Mutating a minibinder against a cupin domain protein

The target is (S)-ureidoglycine aminohydrolase cupin domain-containing protein.

Target sequence: MSDRLIRFDKAAMEPETGAPDKAKVRSGRPTQKTWNFEDDGNGLFAGIWESSAGEWDVEYTEWEFFHILEGVSVLTEEGGEPVKLTAGDSFVIRPGFKGRWRVVEPTKKHYVVKV

Starting binder sequence: RREYLNRRVEVKLRFEGVPPEVARLVLVWFRLRNASIREARPGVYEVDVTRRFVERNERSLRRLLNWIREEFGNLSITVEPGDDRVVITIKRVQ

Predicted starting complex, target first:
């Protein structure tokens, strides 16, 4: 089907569930769900991500826009100050970002990723 | 069956002489699906998933690998299937 308008409907798709690599987890036991509603076959993704509480190291080799739907997280780049993420906040992470993501209250976001 | 779909599958990714963007495309594809990825040695990664993950995502992975094959000419992509282990090797050919 040539569907040029895609609704982000979680009920229509089973999420991919997982966790950060154990070696990267700093605290907690975060569990994550991802719905990739857009996947163009060459590195463009868009969808919904959710995580339970925990903290893990992140390193971005991709570009990401995200908008926080719910919850409280803190994102800290190495050498930088913590940045609080709450509902209504939008950000862009550029390739090369290295730091940590701490989920304080279970967090949900819309995202767009380009590799 | 449900027990089969819950079985663990190791996906071994081997990148030999490929452009860095090729490895990024594949690794990010797995990471965005919440797969646990470990670098066993330079250019060799081990991904721990389930049979269900493999079954659900086979078409999407095949599309990505085909696109890589078409876009980056001079790459050999080999997929060695298996119930407990899948080996994907991407290497530069001359």
């Amino acid at each position: 089907m040539s569907d040029r308008l895609i609704r982000f409907d979680k009920a229509a798709m089973e999420p991919e569930t997982g966790a950060p690599d154990k070696a990267k987890v700093r605290s907690g036991r975060p569990t994550q769900k991802t719905w990739n509603f857009e996947d163009d076959g060459n590195g463009l993704f868009a969808g919904i991500w959710e995580s339970s509480a925990g903290e893990w190291d992140v390193e971005y080799t991709e570009w990401e826009f995200f908008h926080i739907l719910e919850g409280v997280s803190v994102l800290t780049e190495e050498g930088g100050e913590p940045v609080k993420l709450t509902a209504g906040d939008s950000f862009v992470i550029r390739p090369g970002f290295k730091g940590r993501w701490r989920v304080v209250e279970p967090t949900k976001k819309h995202y767009v990723v380009k590799v | 069956r449900r027990e089969y779909l819950n079985r663990r599958v190791e996906v071994k990714l081997r990148f030999e002489g490929v452009p860095p963007e090729v490895a990024r495309l594949v690794l990010v594809w797995f990471r965005l699906r919440n797969a646990s990825i470990r670098e066993a040695r330079p250019g060799v990664y081990e991904v721990d998933v389930t049979r269900r993950f493999v079954e659900r995502n086979e078409r999407s992975l095949r599309r990505l690998l085909n696109w890589i094959r078409e876009e980056f000419g001079n790459l050999s992509i080999t997929v060695e299937p298996g119930d407990d282990r899948v080996v994907i090797t991407i290497k530069r050919v001359q």

All structures and binding outcomes here are computed predictions, not measurements.

Q: Binder Phe53, in helix 3, rests against target Glu16. What does the mutation F53R do?

A: It is predicted to impair binding, so the starting design remains the incumbent, the best design to date and the basis for a new step. The variant cannot be placed reliably on the target, leaving the cause unclear. A nearby glutamate evidently does not guarantee a gain from arginine.

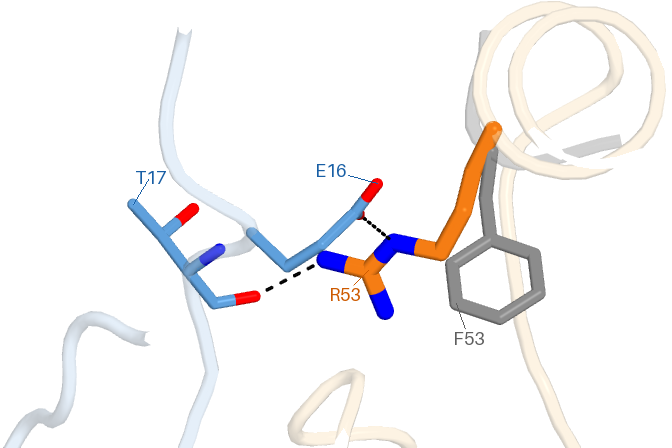
F53R beside target Glu16 and Thr17, with the old side chain gray, the new one orange and target residues blue. Throughout, dashed lines are the polar contacts of just the one model drawn; a bond that most other predictions lack is treated as absent in the text.

Q: Binder Val28, in helix 2, touches target Glu62 and Val115. How does V28R fare?

A: The mutation is predicted to impair binding severely and is dropped. No dependable bound structure emerges, but a long, charged side chain may fit poorly where a compact, nonpolar one sat.

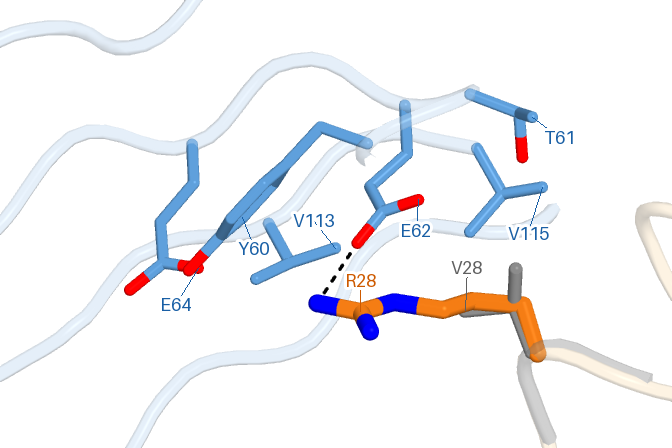
V28R among target Tyr60, Thr61, Glu62, Glu64, Val113 and Val115.

Q: In helix 3, binder Arg56 forms a salt bridge with target Glu16 and hydrogen bonds to the backbone of target Glu14 and Pro15. What follows from R56Q?

A: Predicted binding is greatly impaired, and the incumbent stays. The new contacts are uncertain. Glutamine is shorter and neutral, so it cannot form the salt bridge and may not reach the same backbone atoms.

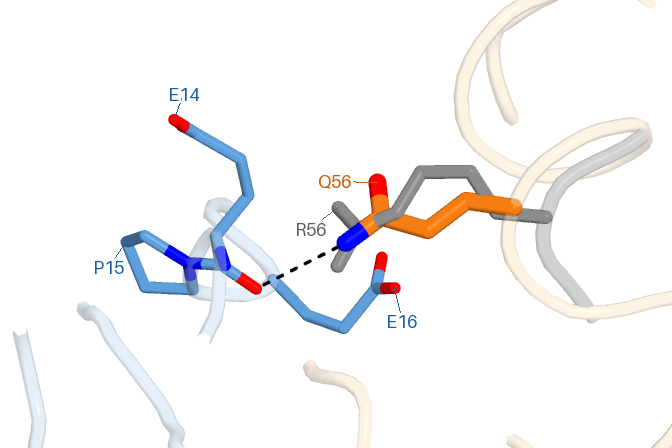
R56Q with target Glu14, Pro15 and Glu16.

Q: Binder Trp67, also in helix 3, lies against target Asn42. What happens with W67Y?

A: This step is predicted to improve binding greatly, and the variant becomes the incumbent. Tyr67 still touches target Asn42, while binder Asn34 loses contact with target Gln32. A smaller ring with a hydroxyl may suit this polar target loop, although the contacts do not explain so large a gain.

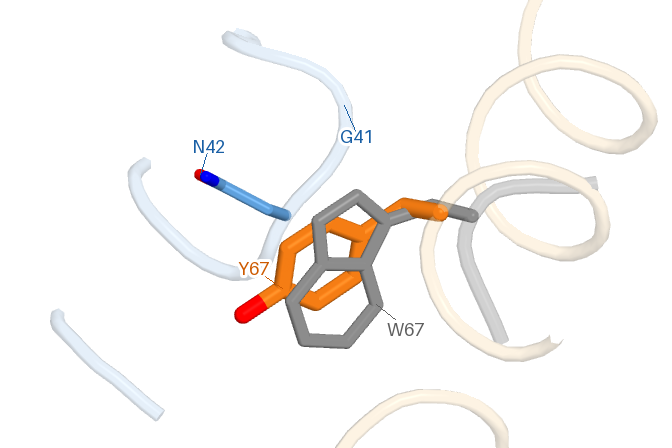
W67Y next to target Gly41 and Asn42.

Q: Binder Leu25, in helix 2, meets target Val115. What is the effect of L25I?

A: Predicted binding is essentially unchanged, so leucine stays. Ile25 also meets target Val115, plausibly because it is similarly large and nonpolar. Elsewhere, binder Leu32 shifts its backbone hydrogen bond from target Asn36 to Thr34 and its packing from target Val113 to Tyr111, and binder Asn34 regains target Gln32.

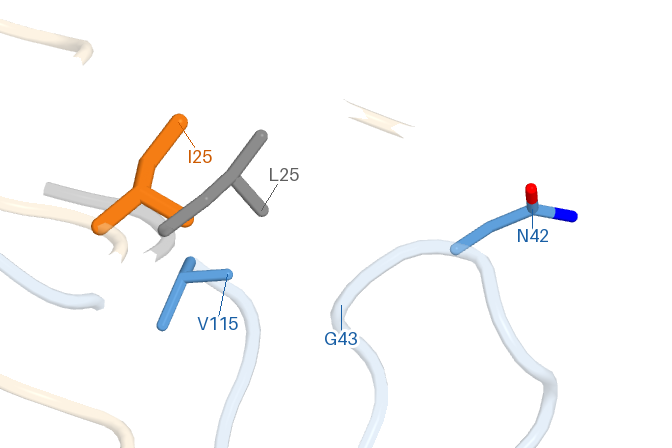
L25I near target Asn42, Gly43 and Val115.

Q: Binder Leu32, in helix 2, nestles against target Phe45 and Val113, and its backbone hydrogen bonds to target Asn36. What does L32N do?

A: It is predicted to impair binding sharply and is discarded. The model gives no trustworthy placement for the variant. A polar amide is probably a poor partner for these hydrophobic residues on the target's strands.

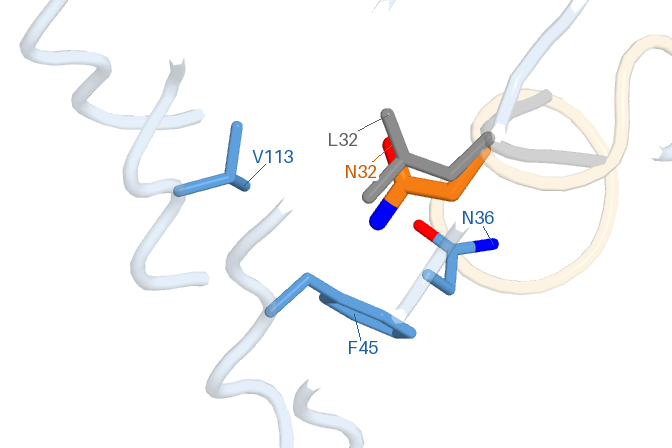
L32N laid onto the earlier design's pose, with target Asn36, Phe45 and Val113.

Q: Binder Ile37, in strand 2, only grazes target Asp21. How does I37L compare?

A: Binding is predicted to hold steady, and the incumbent stands. Leu37 makes the same faint contact, suggesting that this position contributes little.

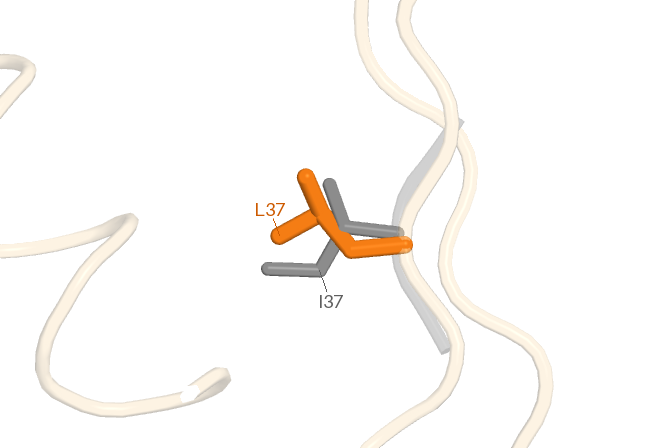
I37L, with no target residue close enough to draw.

Q: Binder Asn34, in a loop, touches target Thr17 and Gly18 and hydrogen bonds to target Thr34 and the Glu16 backbone. What comes of N34T?

A: The mutation is predicted to impair binding heavily and is not kept. The new threonine hydrogen bonds to the backbone of target Thr17 and Gly18 and lies against target Gly18, Gln32 and Thr34. In this design, those contacts may not make up for the ones asparagine provides.

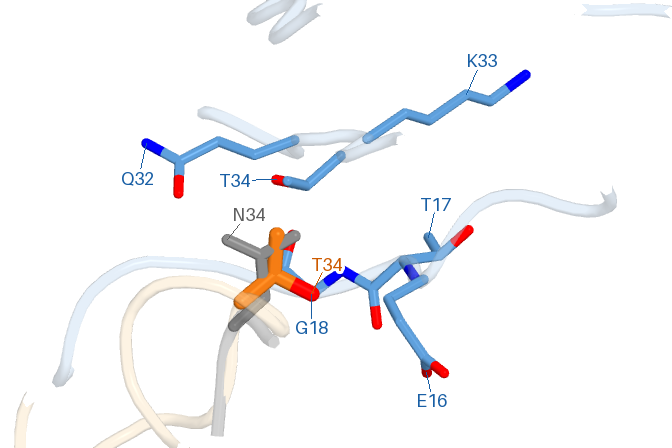
Binder N34T amid target Glu16, Thr17, Gly18, Gln32 and Thr34.

Q: Binder Leu32 still contacts target Phe45 and Val113, with its backbone bonded to target Asn36. What about L32V?

A: Valine is predicted to improve binding, and it joins Tyr67 in the new incumbent. Val32 touches target Asn36, Phe45, Tyr111 and Val113, and its backbone hydrogen bonds to target Thr34. Binder Val28 also gains target Phe45, and binder Asn34 regains target Gln32. A shorter side chain that stays hydrophobic may let helix 2 settle more snugly against the strands.

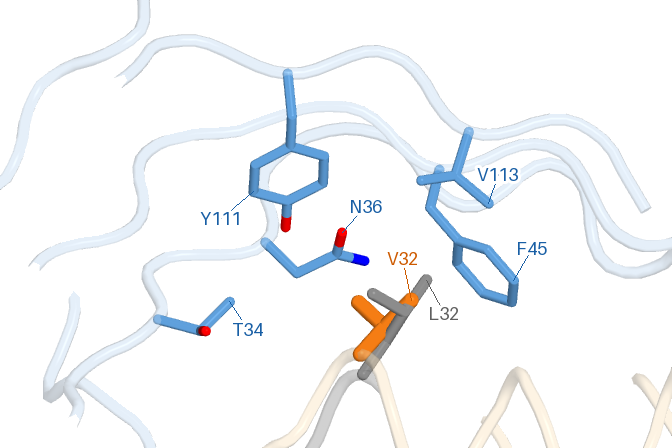
L32V with target Thr34, Asn36, Phe45, Tyr111 and Val113.

Q: Binder Asn34 now touches target Gly18 and Gln32, still hydrogen bonding to target Thr34 and the Glu16 backbone. What does N34T do alongside binder Val32?

A: This time predicted binding hardly moves, and asparagine stays. Threonine touches target Gly18 and Gln32 and hydrogen bonds to the Gly18 backbone. Asparagine's hydrogen bonds disappear in both N34T steps, so their loss alone cannot explain the earlier drop. The cost seems to depend on binder position 32.

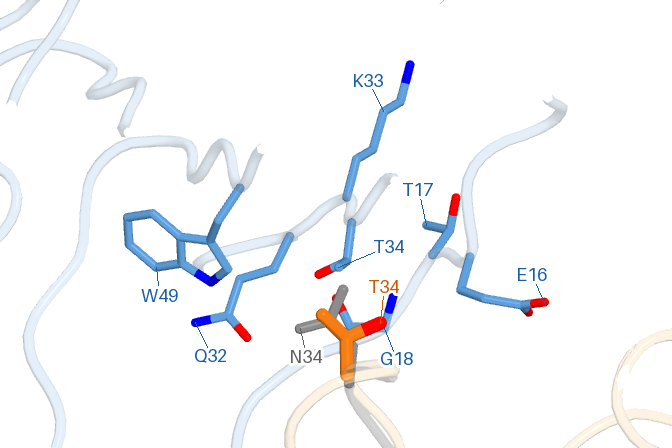
Binder N34T with target Glu16, Gly18, Gln32, Thr34 and Trp49.

Q: Binder Arg38, in strand 2, brushes target Asp21. What does the charge reversal R38E bring?

A: No real change in binding is predicted, and the incumbent is retained. Glu38 has no lasting target contact, and the arginine's was probably too slight to matter.

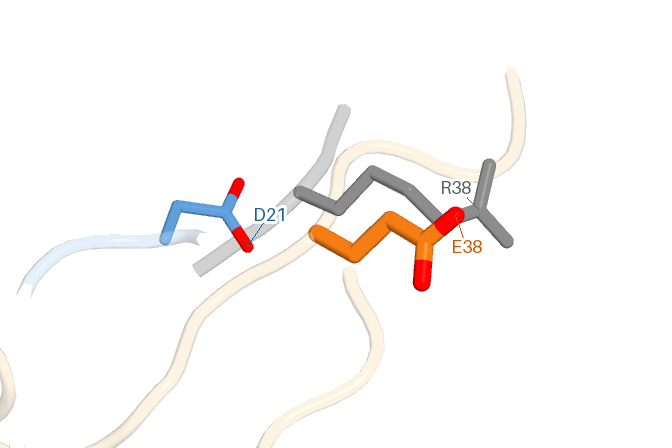
R38E near target Asp21.

Q: Binder Phe30, in helix 2, makes no consistent contact with the target. How does F30Y fare?

A: Predicted binding stays level, so the mutation is left out. Tyr30 likewise finds no stable partner, which probably explains the result. Binder Ser36 gains a hydrogen bond to the backbone of target Asp21, without evident benefit.

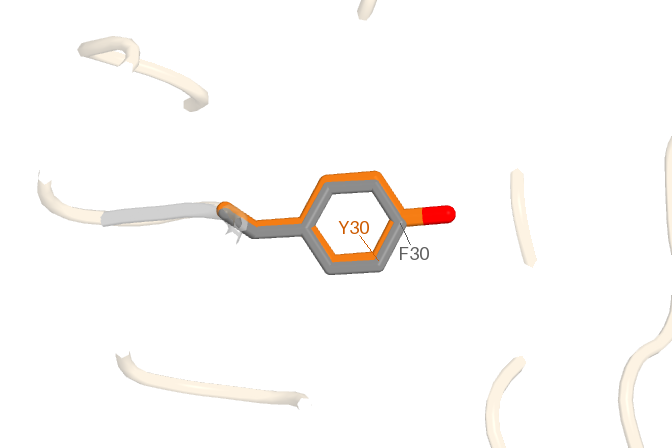
F30Y, with no target residue near enough to show.

Q: Binder Ile37 still skims target Asp21. What does I37L do in the incumbent carrying Val32?

A: Again the step is predicted to be neutral for binding, and isoleucine remains. Leu37 scarcely reaches target Asp21, consistent with a position at the fringe of the interface.

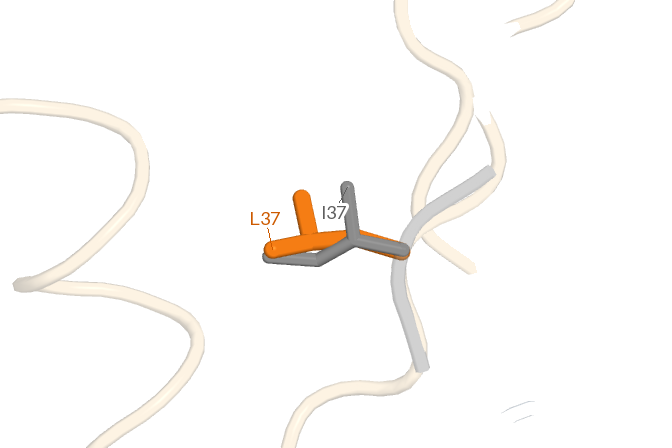
I37L, with no target residue within drawing range.

Q: Binder Phe53 leans on target Glu16 from helix 3. What happens with F53L?

A: Modelled binding is about the same, and the incumbent holds. Leu53 only just reaches target Glu16, while binder Ser36 gains a hydrogen bond to target Asp21. Given the arginine result, nonpolar character may matter more here than an aromatic ring.

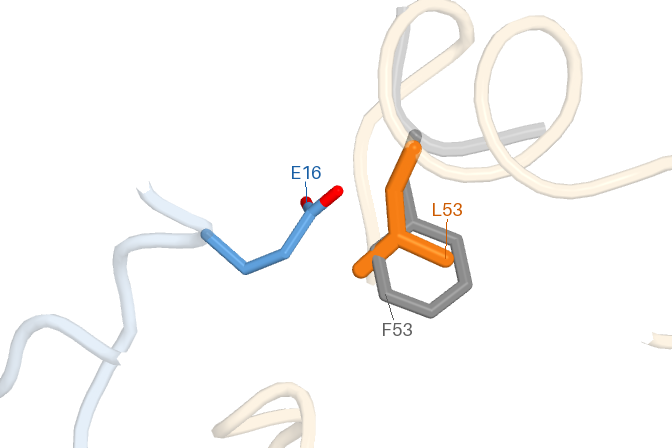
F53L beside target Glu16.

Q: Binder Leu25 sits against target Val115. What is the effect of L25Y?

A: The mutation leaves predicted binding much as it was and is not adopted. Tyr25 keeps target Val115 and extends to target Asn42 and Gly43, but these added loop contacts apparently bring little net benefit.

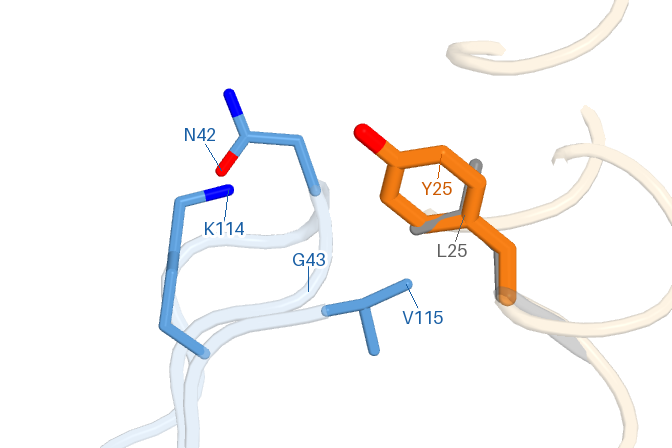
L25Y among target Asn42, Gly43, Lys114 and Val115.

Q: With binder Leu25 still against target Val115, what does L25V do?

A: It is predicted to impair binding strongly, so leucine is kept. Val25 still touches target Val115. Binder Tyr67 gains a hydrogen bond to target Asn42, and binder Arg63 loses one to the backbone of target Asp40. Since isoleucine and tyrosine are tolerated, valine may be too small, though the contacts do not clearly account for the size of the drop.

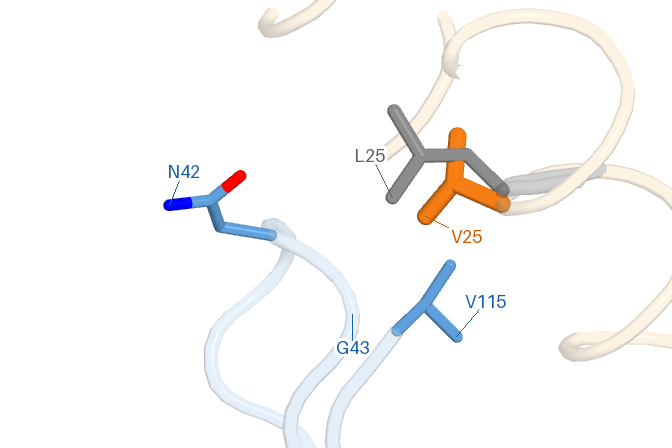
L25V near target Asn42, Gly43 and Val115.

The best design overall carries W67Y and L32V. Together they are predicted to improve binding greatly over the start, and the interface is modelled with confidence.

Final binder sequence: RREYLNRRVEVKLRFEGVPPEVARLVLVWFRVRNASIREARPGVYEVDVTRRFVERNERSLRRLLNYIREEFGNLSITVEPGDDRVVITIKRVQ

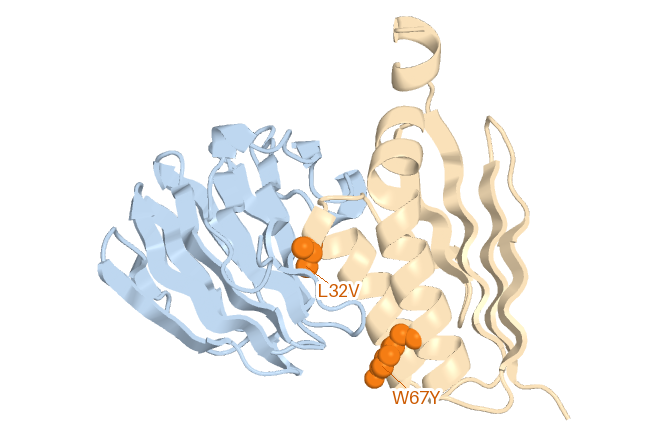
The whole final complex, with the target pale blue, the binder pale orange and the side chains changed by W67Y and L32V as orange spheres.

The predictions favor a binder whose helix 2 lays nonpolar side chains across target Phe45, Tyr111, Val113 and Val115. That means compact valines at binder positions 28 and 32, and something at least as large as leucine at 25. In the same helix, Trp29 touches target Phe45, Arg24 touches target Thr61 and Arg31 pairs with target Glu62, though none is tested by mutation.

On helix 3, the predictions favor arginine at 56 for target Glu16 and the adjacent backbone, tyrosine at 67 against target Asn42, and a nonpolar residue at 53. Binder Arg33, Asn57, Ser60 and Arg63 add untested contacts with target Glu16 or Asp39. Asparagine is the safer choice at binder position 34, since threonine is tolerated only in the design with Val32. The mutations tried at binder positions 30, 37 and 38 make little difference. For predicted binding, the binder residues to avoid are arginine at 28 or 53, asparagine at 32, glutamine at 56 and valine at 25.